# Fitting a nanobody to ribosomal protein uL10

An arginine beside a patch of helical leucines marks this site on the target, large ribosomal subunit protein uL10 from the Terrabacteria group.

Target sequence: MPNAKNQEMLTKIKGDLDGVSAVWVVDYCGLTVKDIQALRTAIRESGASLKVYKNTLMHIALEESNLPTLDDMLAGPSAFVFAGDDVAAAAKAVKTFAKTNKNLEIKGGLMEGAQVSAAQVEAIASLPSREELLAQIAGAISGVARGLAVALNGVPSGLAQVTKAVADQKEAA

Starting nanobody: QVQLVESGGGLVQVGGSLRLSCVVSGSVSPNNPMGWYRQAPGKRREMVADINSFGGTEYAGSVKGRFTISRDNAKKTSYLQMNNVKPEDTGVYYCRLRALLEYWGQGTQVTVSS

The predicted pose of the binder on its target:
Amino acid sequence: MPNAKNQEMLTKIKGDLDGVSAVWVVDYCGLTVKDIQALRTAIRESGASLKVYKNTLMHIALEESNLPTLDDMLAGPSAFVFAGDDVAAAAKAVKTFAKTNKNLEIKGGLMEGAQVSAAQVEAIASLPSREELLAQIAGAISGVARGLAVALNGVPSGLAQVTKAVADQKEAA
Amino acid sequence: QVQLVESGGGLVQVGGSLRLSCVVSGSVSPNNPMGWYRQAPGKRREMVADINSFGGTEYAGSVKGRFTISRDNAKKTSYLQMNNVKPEDTGVYYCRLRALLEYWGQGTQVTVSS
């Protein structure tokens, strides 16, 4: 039976999902309060926000938003990085923090309507800045640069079909 | 709340030009991929043009060379310049923004007359 507090938290989670470009999922077990505040500051400086929510409530919010429910990574203590503008900068902030604090672990995330693995998040964290990628693309750079750009844009398979299906649902509503 | 509002639709003569605009409101990055889709009567909605996070563009074959997608990040606006329009370009044109969630406008009617 959902209580009023759970309903409020679901509303907050759905609000956090509105307008963001990606969600990164981390395990924060073992971080002190001071560690968490330092992480929160680093993530805020990257333009993202860090939130802690119950896994079961996140599952419900994702399901109700027609997103993957991330069941394989929503085990144990989870914190969520809601990344708006520069998703790679947010991933880099997490990866950099994890180098100095072994208790922080990347579990994976959500990007472009699809689940991404921890390895994919780490690859995104290693991308050049948006400005550097634009310069590499403008300079007619090799297939390596195209591969990195495709990794950002082509993470979910079947993207065109999903886009069309969502458009059909939206029109019916 | 992220919202998309299209404008600029209307009646245009065959061979003419029309510029559609899509203004994005709400807390959302202007760098998210955006696109234009259209739906003719009795047909499914189809992609017309896309612009990705890095400014790369893709077009449906039926509009390549005639339509141009662009964006003005400062105004949070996407544009579709439609040149040399044809009767088959008639339909409702929808703006799409793809963040983590997908957002659609309500559409703007384009009617190409002879």

Every structure here, and every gain, loss or tie, is computed rather than measured. Numbering runs sequentially along each chain, not by an antibody scheme.

Initially, the binder's CDR1 loop meets target Gly19, Ser21, Asp85 and Arg130, while CDR2 lies against target Arg130, Leu133 and Leu134. CDR3 reaches target residues 18–21, Leu67 and residues 110–112. Each candidate mutates the reference, the best binder so far.

## Candidate 1

Does Ser29→Gly + Leu101→His improve or worsen predicted binding?

Result: It worsens it greatly. In the reference, Ser29 hydrogen-bonds to target Asp85 and Leu101 rests against target Leu67. The candidate cannot be placed reliably, and neither mutation can be blamed alone.

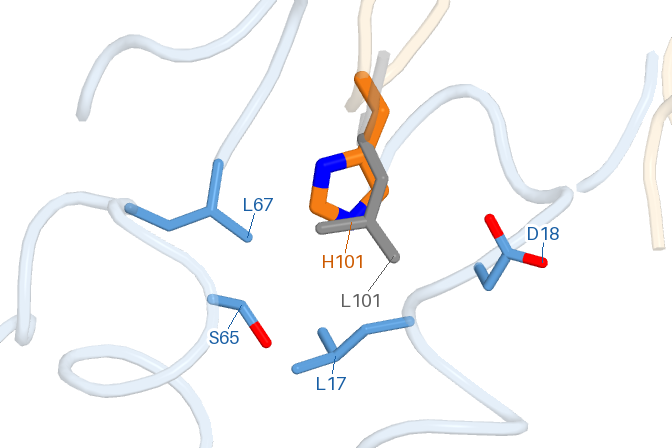
Leu101→His near target Leu17 and Leu67, with the old side chain gray, the new one orange and target residues blue. Throughout, dashed lines are the polar contacts of just the one model drawn; a bond that most other predictions lack is treated as absent in the text.

## Candidate 2

For modelled binding, is Leu100→Arg an upgrade or a downgrade?

Result: A large downgrade. Leu100 in CDR3 nestles among target Val20, Ser21, Leu67, Leu110 and Met111. Arginine yields no dependable pose, probably because this mostly nonpolar pocket cannot accommodate a long, charged side chain.

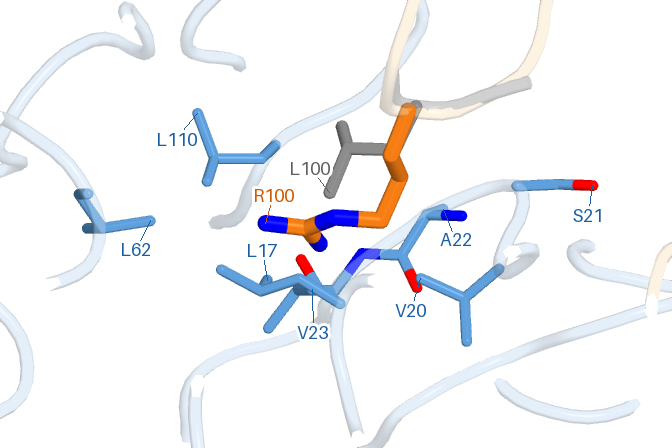
Leu100→Arg, overlaid on the reference pose, near target Val20, Ala22 and Leu110.

## Candidate 3

Does Phe54→Tyr + Glu102→Gln affect predicted binding?

Result: It doesn't appear to, so the reference stays. In CDR2, Tyr54 keeps phenylalanine's contacts with target Arg130, Leu133 and Leu134 and adds Leu159 and Val162, without evident benefit. Binder position 102 has no lasting contact in either form.

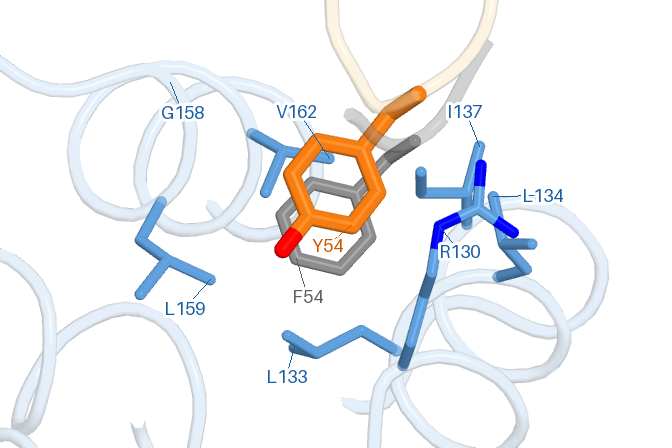
Phe54→Tyr among target Arg130, Leu133, Leu134, Leu159 and Val162.

## Candidate 4

Is Ser27→Thr + Ser29→Tyr expected to improve or worsen binding?

Result: To worsen it. In CDR1, position 27 only grazes target Asp18 and Gly19, before and after. Tyr29 lies against target Gly84 and Asp85 but lacks serine's hydrogen bond to Asp85. That loss may matter, though the mutations are not separated.

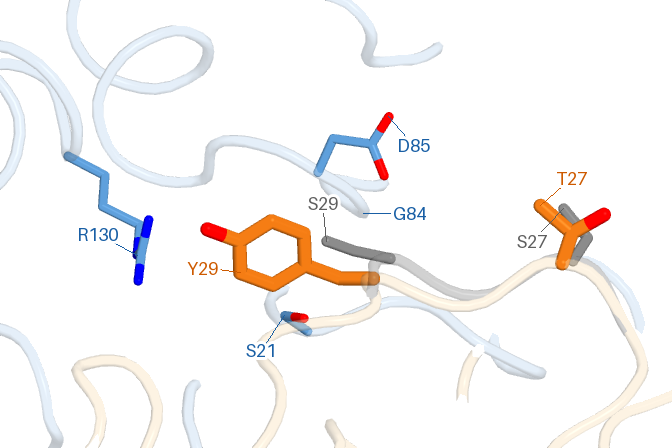
Ser27→Thr + Ser29→Tyr, with target Gly84 and Asp85.

## Candidate 5

Is Arg96→His an upgrade or a downgrade for predicted binding?

Result: Neither; a sideways move that is not kept. Neither side chain at this CDR3 position steadily touches the target, which may explain the tolerance.

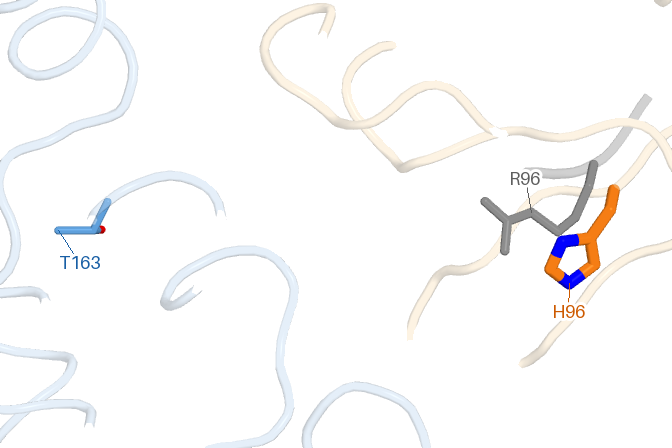
Arg96→His, with target Thr163.

## Candidate 6

Does Leu101→Ile affect modelled binding?

Result: Apparently not, and leucine stays. The side chain trades contact with target Leu67 for target Leu17, and one hydrophobic partner seems about as useful as the other.

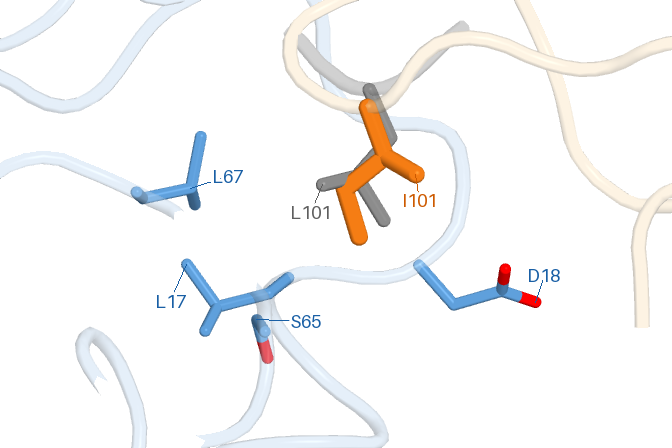
Leu101→Ile near target Leu17 and Leu67.

## Candidate 7

Does Val28→Thr improve or worsen computed binding?

Result: Neither; it looks neutral, and valine stays. Val28 in CDR1 leans on target Gly19, which the similarly shaped threonine only brushes. That packing seems to contribute little.

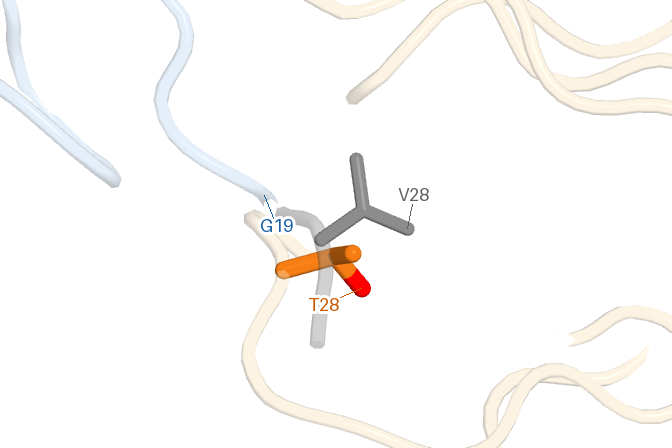
Val28→Thr beside target Gly19.

## Candidate 8

For predicted binding, is Ser53→Arg an upgrade or a downgrade?

Result: An upgrade, and the new reference. Ser53 in CDR2 hydrogen-bonds through its backbone to target Arg130. The longer arginine lightly touches a wide surface, including target Asp85, Val87, Met111 and Glu112, where the acidic groups may suit its charge.

Binder Pro33 also gains contact with target Glu112, and binder Asn52 with target Gly158 and Gln161. Binder Asn31 and Phe54 lose packing against target Arg130, and Phe54 leaves target Leu134. The benefit may lie in this wider rearrangement.

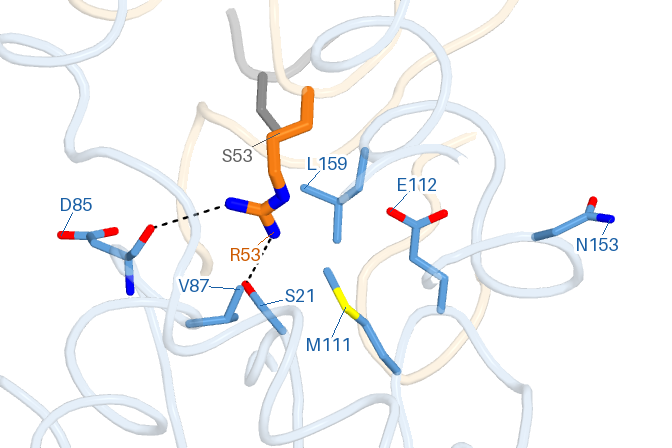
Ser53→Arg among target Asp85, Val87, Met111 and Glu112.

## Candidate 9

Does Arg98→Lys affect computed binding?

Result: It seems to: predicted binding weakens. Both side chains at this CDR3 position lie against target Glu112, so the local contact does not explain the drop. The cost may arise in CDR2, where Asn52 and Phe54 lose target Gly158, and Asn52 loses its hydrogen bond to target Gln161.

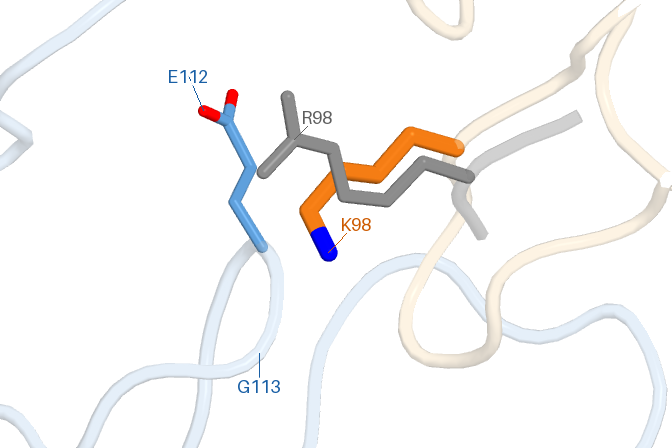
Arg98→Lys beside target Glu112 and Gly113.

## Candidate 10

Does Leu100→Val improve or worsen modelled binding?

Result: It improves it, and becomes the reference. Valine keeps leucine's backbone hydrogen bonds to target Val20 and Gly113 and its packing with Val20, Leu67 and Leu110, while exchanging Leu17 for Ala22.

Binder Ala99 gains a backbone bond to target Glu112, and binder Asn32 and Arg53 settle against target Ser21 and Val87 respectively, although other CDR2 contacts are lost. A shorter hydrophobic side chain may let the loop sit closer.

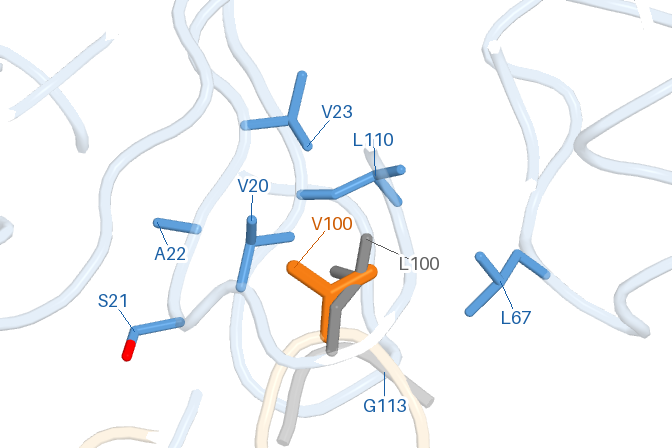
Leu100→Val among target Val20, Ala22, Leu67 and Leu110.

## Candidate 11

Is Arg53→Gln + Gly56→Arg a predicted upgrade or downgrade?

Result: A downgrade. Arg53 rests on target Val87 and Met111, whereas glutamine merely skims Met111, Glu112 and Arg130. The binder shifts, and its Asn32 loses packing with target Ser21. Binder position 56 makes no steady contact either way, but replacing glycine could alter the loop, so either mutation may be responsible.

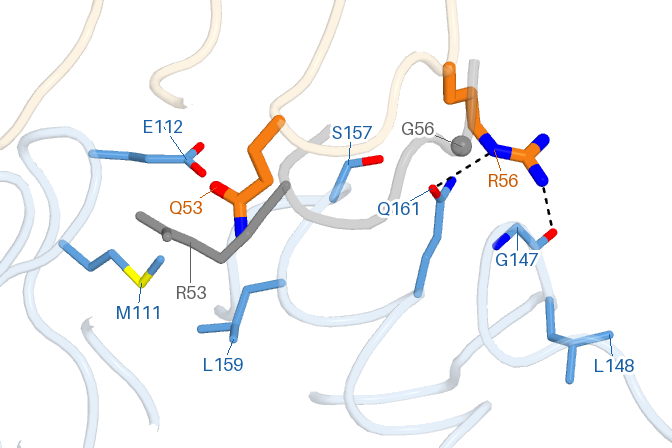
Arg53→Gln + Gly56→Arg, with target Met111, Glu112 and Ser157.

## Candidate 12

Does Val100→Ser affect modelled binding?

Result: It seems to: predicted binding weakens sharply, and no trustworthy pose emerges. Small, polar serine probably cannot replace valine's hydrophobic contact with target Val20, Ala22, Leu67 and Leu110.

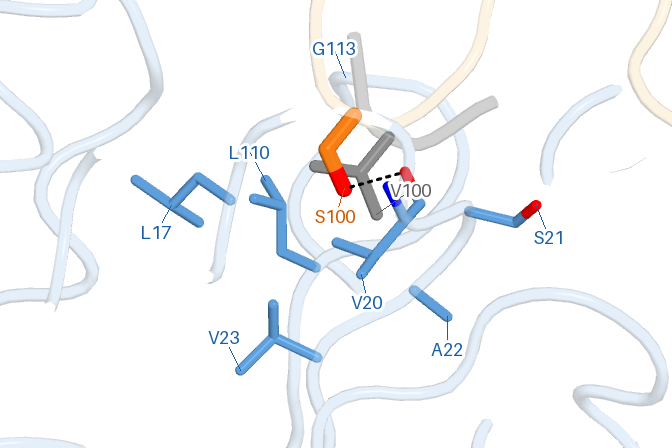
Val100→Ser near target Val20, Ala22 and Leu110.

## Candidate 13

Does Asn31→Ala + Arg53→Tyr improve or worsen predicted binding?

Result: It worsens it greatly. Ala31 loses asparagine's hydrogen bond to the backbone of target Asp85 and only grazes Arg130. Tyr53 bonds to that backbone instead and lies against target Arg130, but gives up packing with Val87 and Met111. The new contacts apparently do not offset the combined losses.

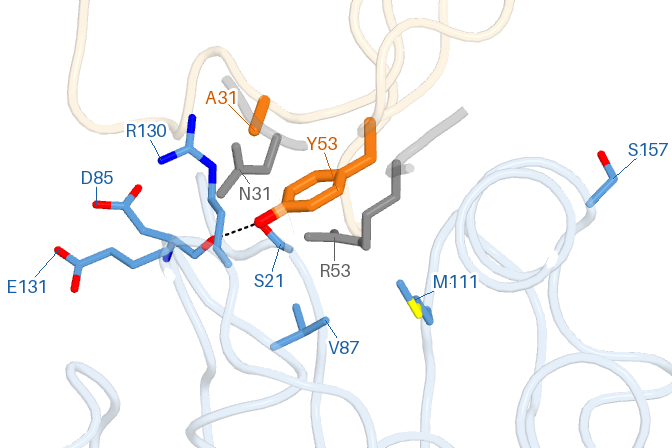
Asn31→Ala + Arg53→Tyr, with target Asp85, Val87, Met111 and Arg130.

## Candidate 14

For computed binding, is Pro33→Val + Phe54→His an upgrade or a downgrade?

Result: A large downgrade. In the reference, Pro33 meets target Glu112 and Phe54 meets target Leu133 and Leu152. The candidate's placement is uncertain. Losing proline's rigidity, bringing a more polar ring to the leucines, or both could be the cause.

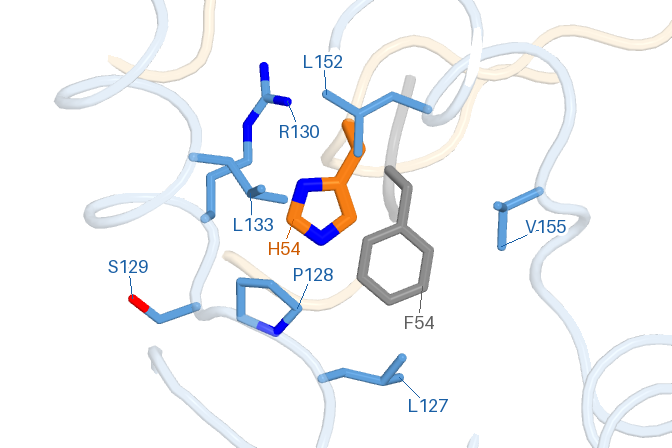
Phe54→His, overlaid on the reference pose, near target Leu133 and Leu152.

## Candidate 15

Does Phe54→Tyr + Arg98→Lys affect modelled binding?

Result: It seems to: predicted binding improves, and both mutations enter the reference. Tyr54 keeps target Leu133 and swaps Leu152 for Val162. Lys98 sits against target Glu112, which Arg98 by now scarcely reaches.

Neither mutation earns the credit alone. Tyr54 is part of a neutral pair in candidate 3 and Lys98 is harmful in candidate 9, so their value probably depends on each other or on mutations adopted since.

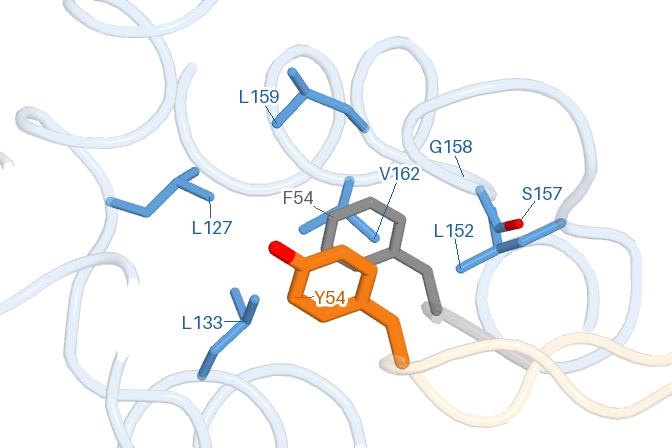
Phe54→Tyr among target Leu133, Leu152 and Val162.

## Candidate 16

Is Ala99→Arg + Leu101→Gln expected to improve or worsen binding?

Result: To worsen it greatly. In the reference, Ala99 pairs its backbone with target Glu112 and Gly113, and Leu101 covers target Leu67. No convincing pose remains. Crowding at 99 and lost hydrophobicity at 101 are both plausible causes.

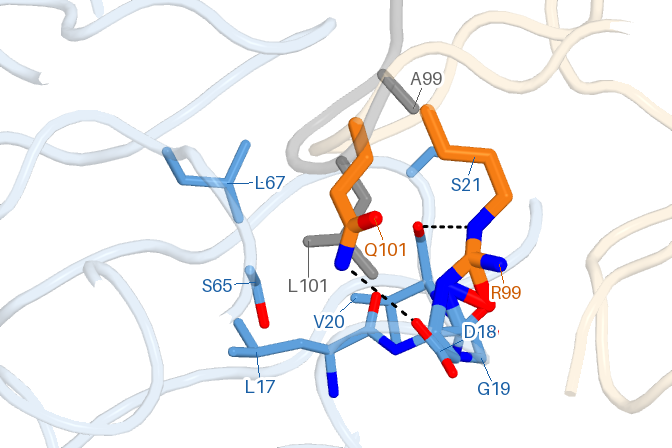
Ala99→Arg + Leu101→Gln, with target Gly19, Val20 and Leu67.

## Candidate 17

For predicted binding, is Ala99→Leu an upgrade or a downgrade?

Result: A large downgrade. Leucine keeps alanine's backbone bonds and adds packing with target Gly19 and Val20, while binder Leu101 gains target Leu17. However, the binder shifts, and its Val28, Asn31 and Asn32 lose contacts with target Gly19, Asp85 and Ser21 respectively. The extra bulk seems to displace CDR1.

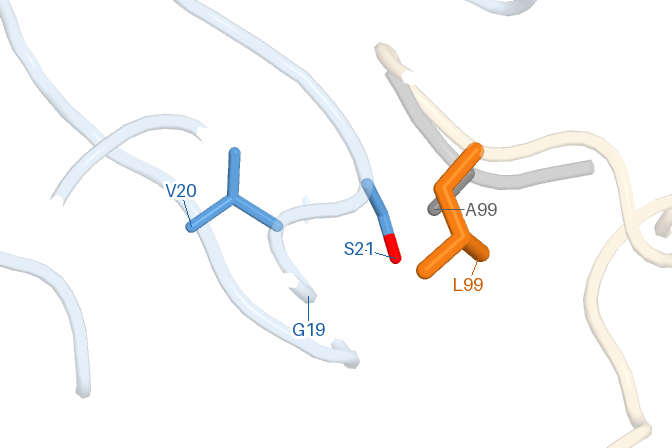
Ala99→Leu beside target Gly19, Val20 and Ser21.

## What this target wants from a binder

The best design is candidate 15, carrying Ser53→Arg + Phe54→Tyr + Arg98→Lys + Leu100→Val. It is predicted to bind far better than the starting nanobody, with a confidently modelled interface.

Its sequence: QVQLVESGGGLVQVGGSLRLSCVVSGSVSPNNPMGWYRQAPGKRREMVADINRYGGTEYAGSVKGRFTISRDNAKKTSYLQMNNVKPEDTGVYYCRLKAVLEYWGQGTQVTVSS

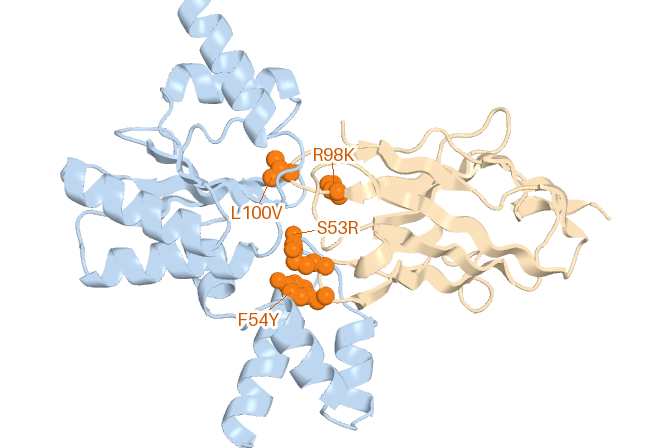
The whole final complex, with the target pale blue, the binder pale orange and side chains that differ from the start as orange spheres.

In CDR3, the predictions favor a compact hydrophobic residue at 100, in the pocket formed by target Val20, Ala22, Leu67 and Leu110. Valine does best among those tried. They also favor small alanine at 99, and these two positions pair their backbones with target Val20, Glu112 and Gly113. Either leucine or isoleucine suits 101.

In CDR2, they favor arginine at 53, reaching target Val87 and Met111, and phenylalanine or tyrosine at 54, against target Leu133. Binder Lys98 is favored only in the design that also has Tyr54 and Val100. In CDR1, the best design keeps hydrogen bonds from small polar Ser29, Asn31 and Asn32 to the target's Asp85, Arg130 and Ser21.

The predictions argue most clearly against charged or polar residues at binder position 100 and bulk at 99. Polar replacements at 101 and changes at 29, 31 or 33 also look risky, though that evidence comes only from paired mutations.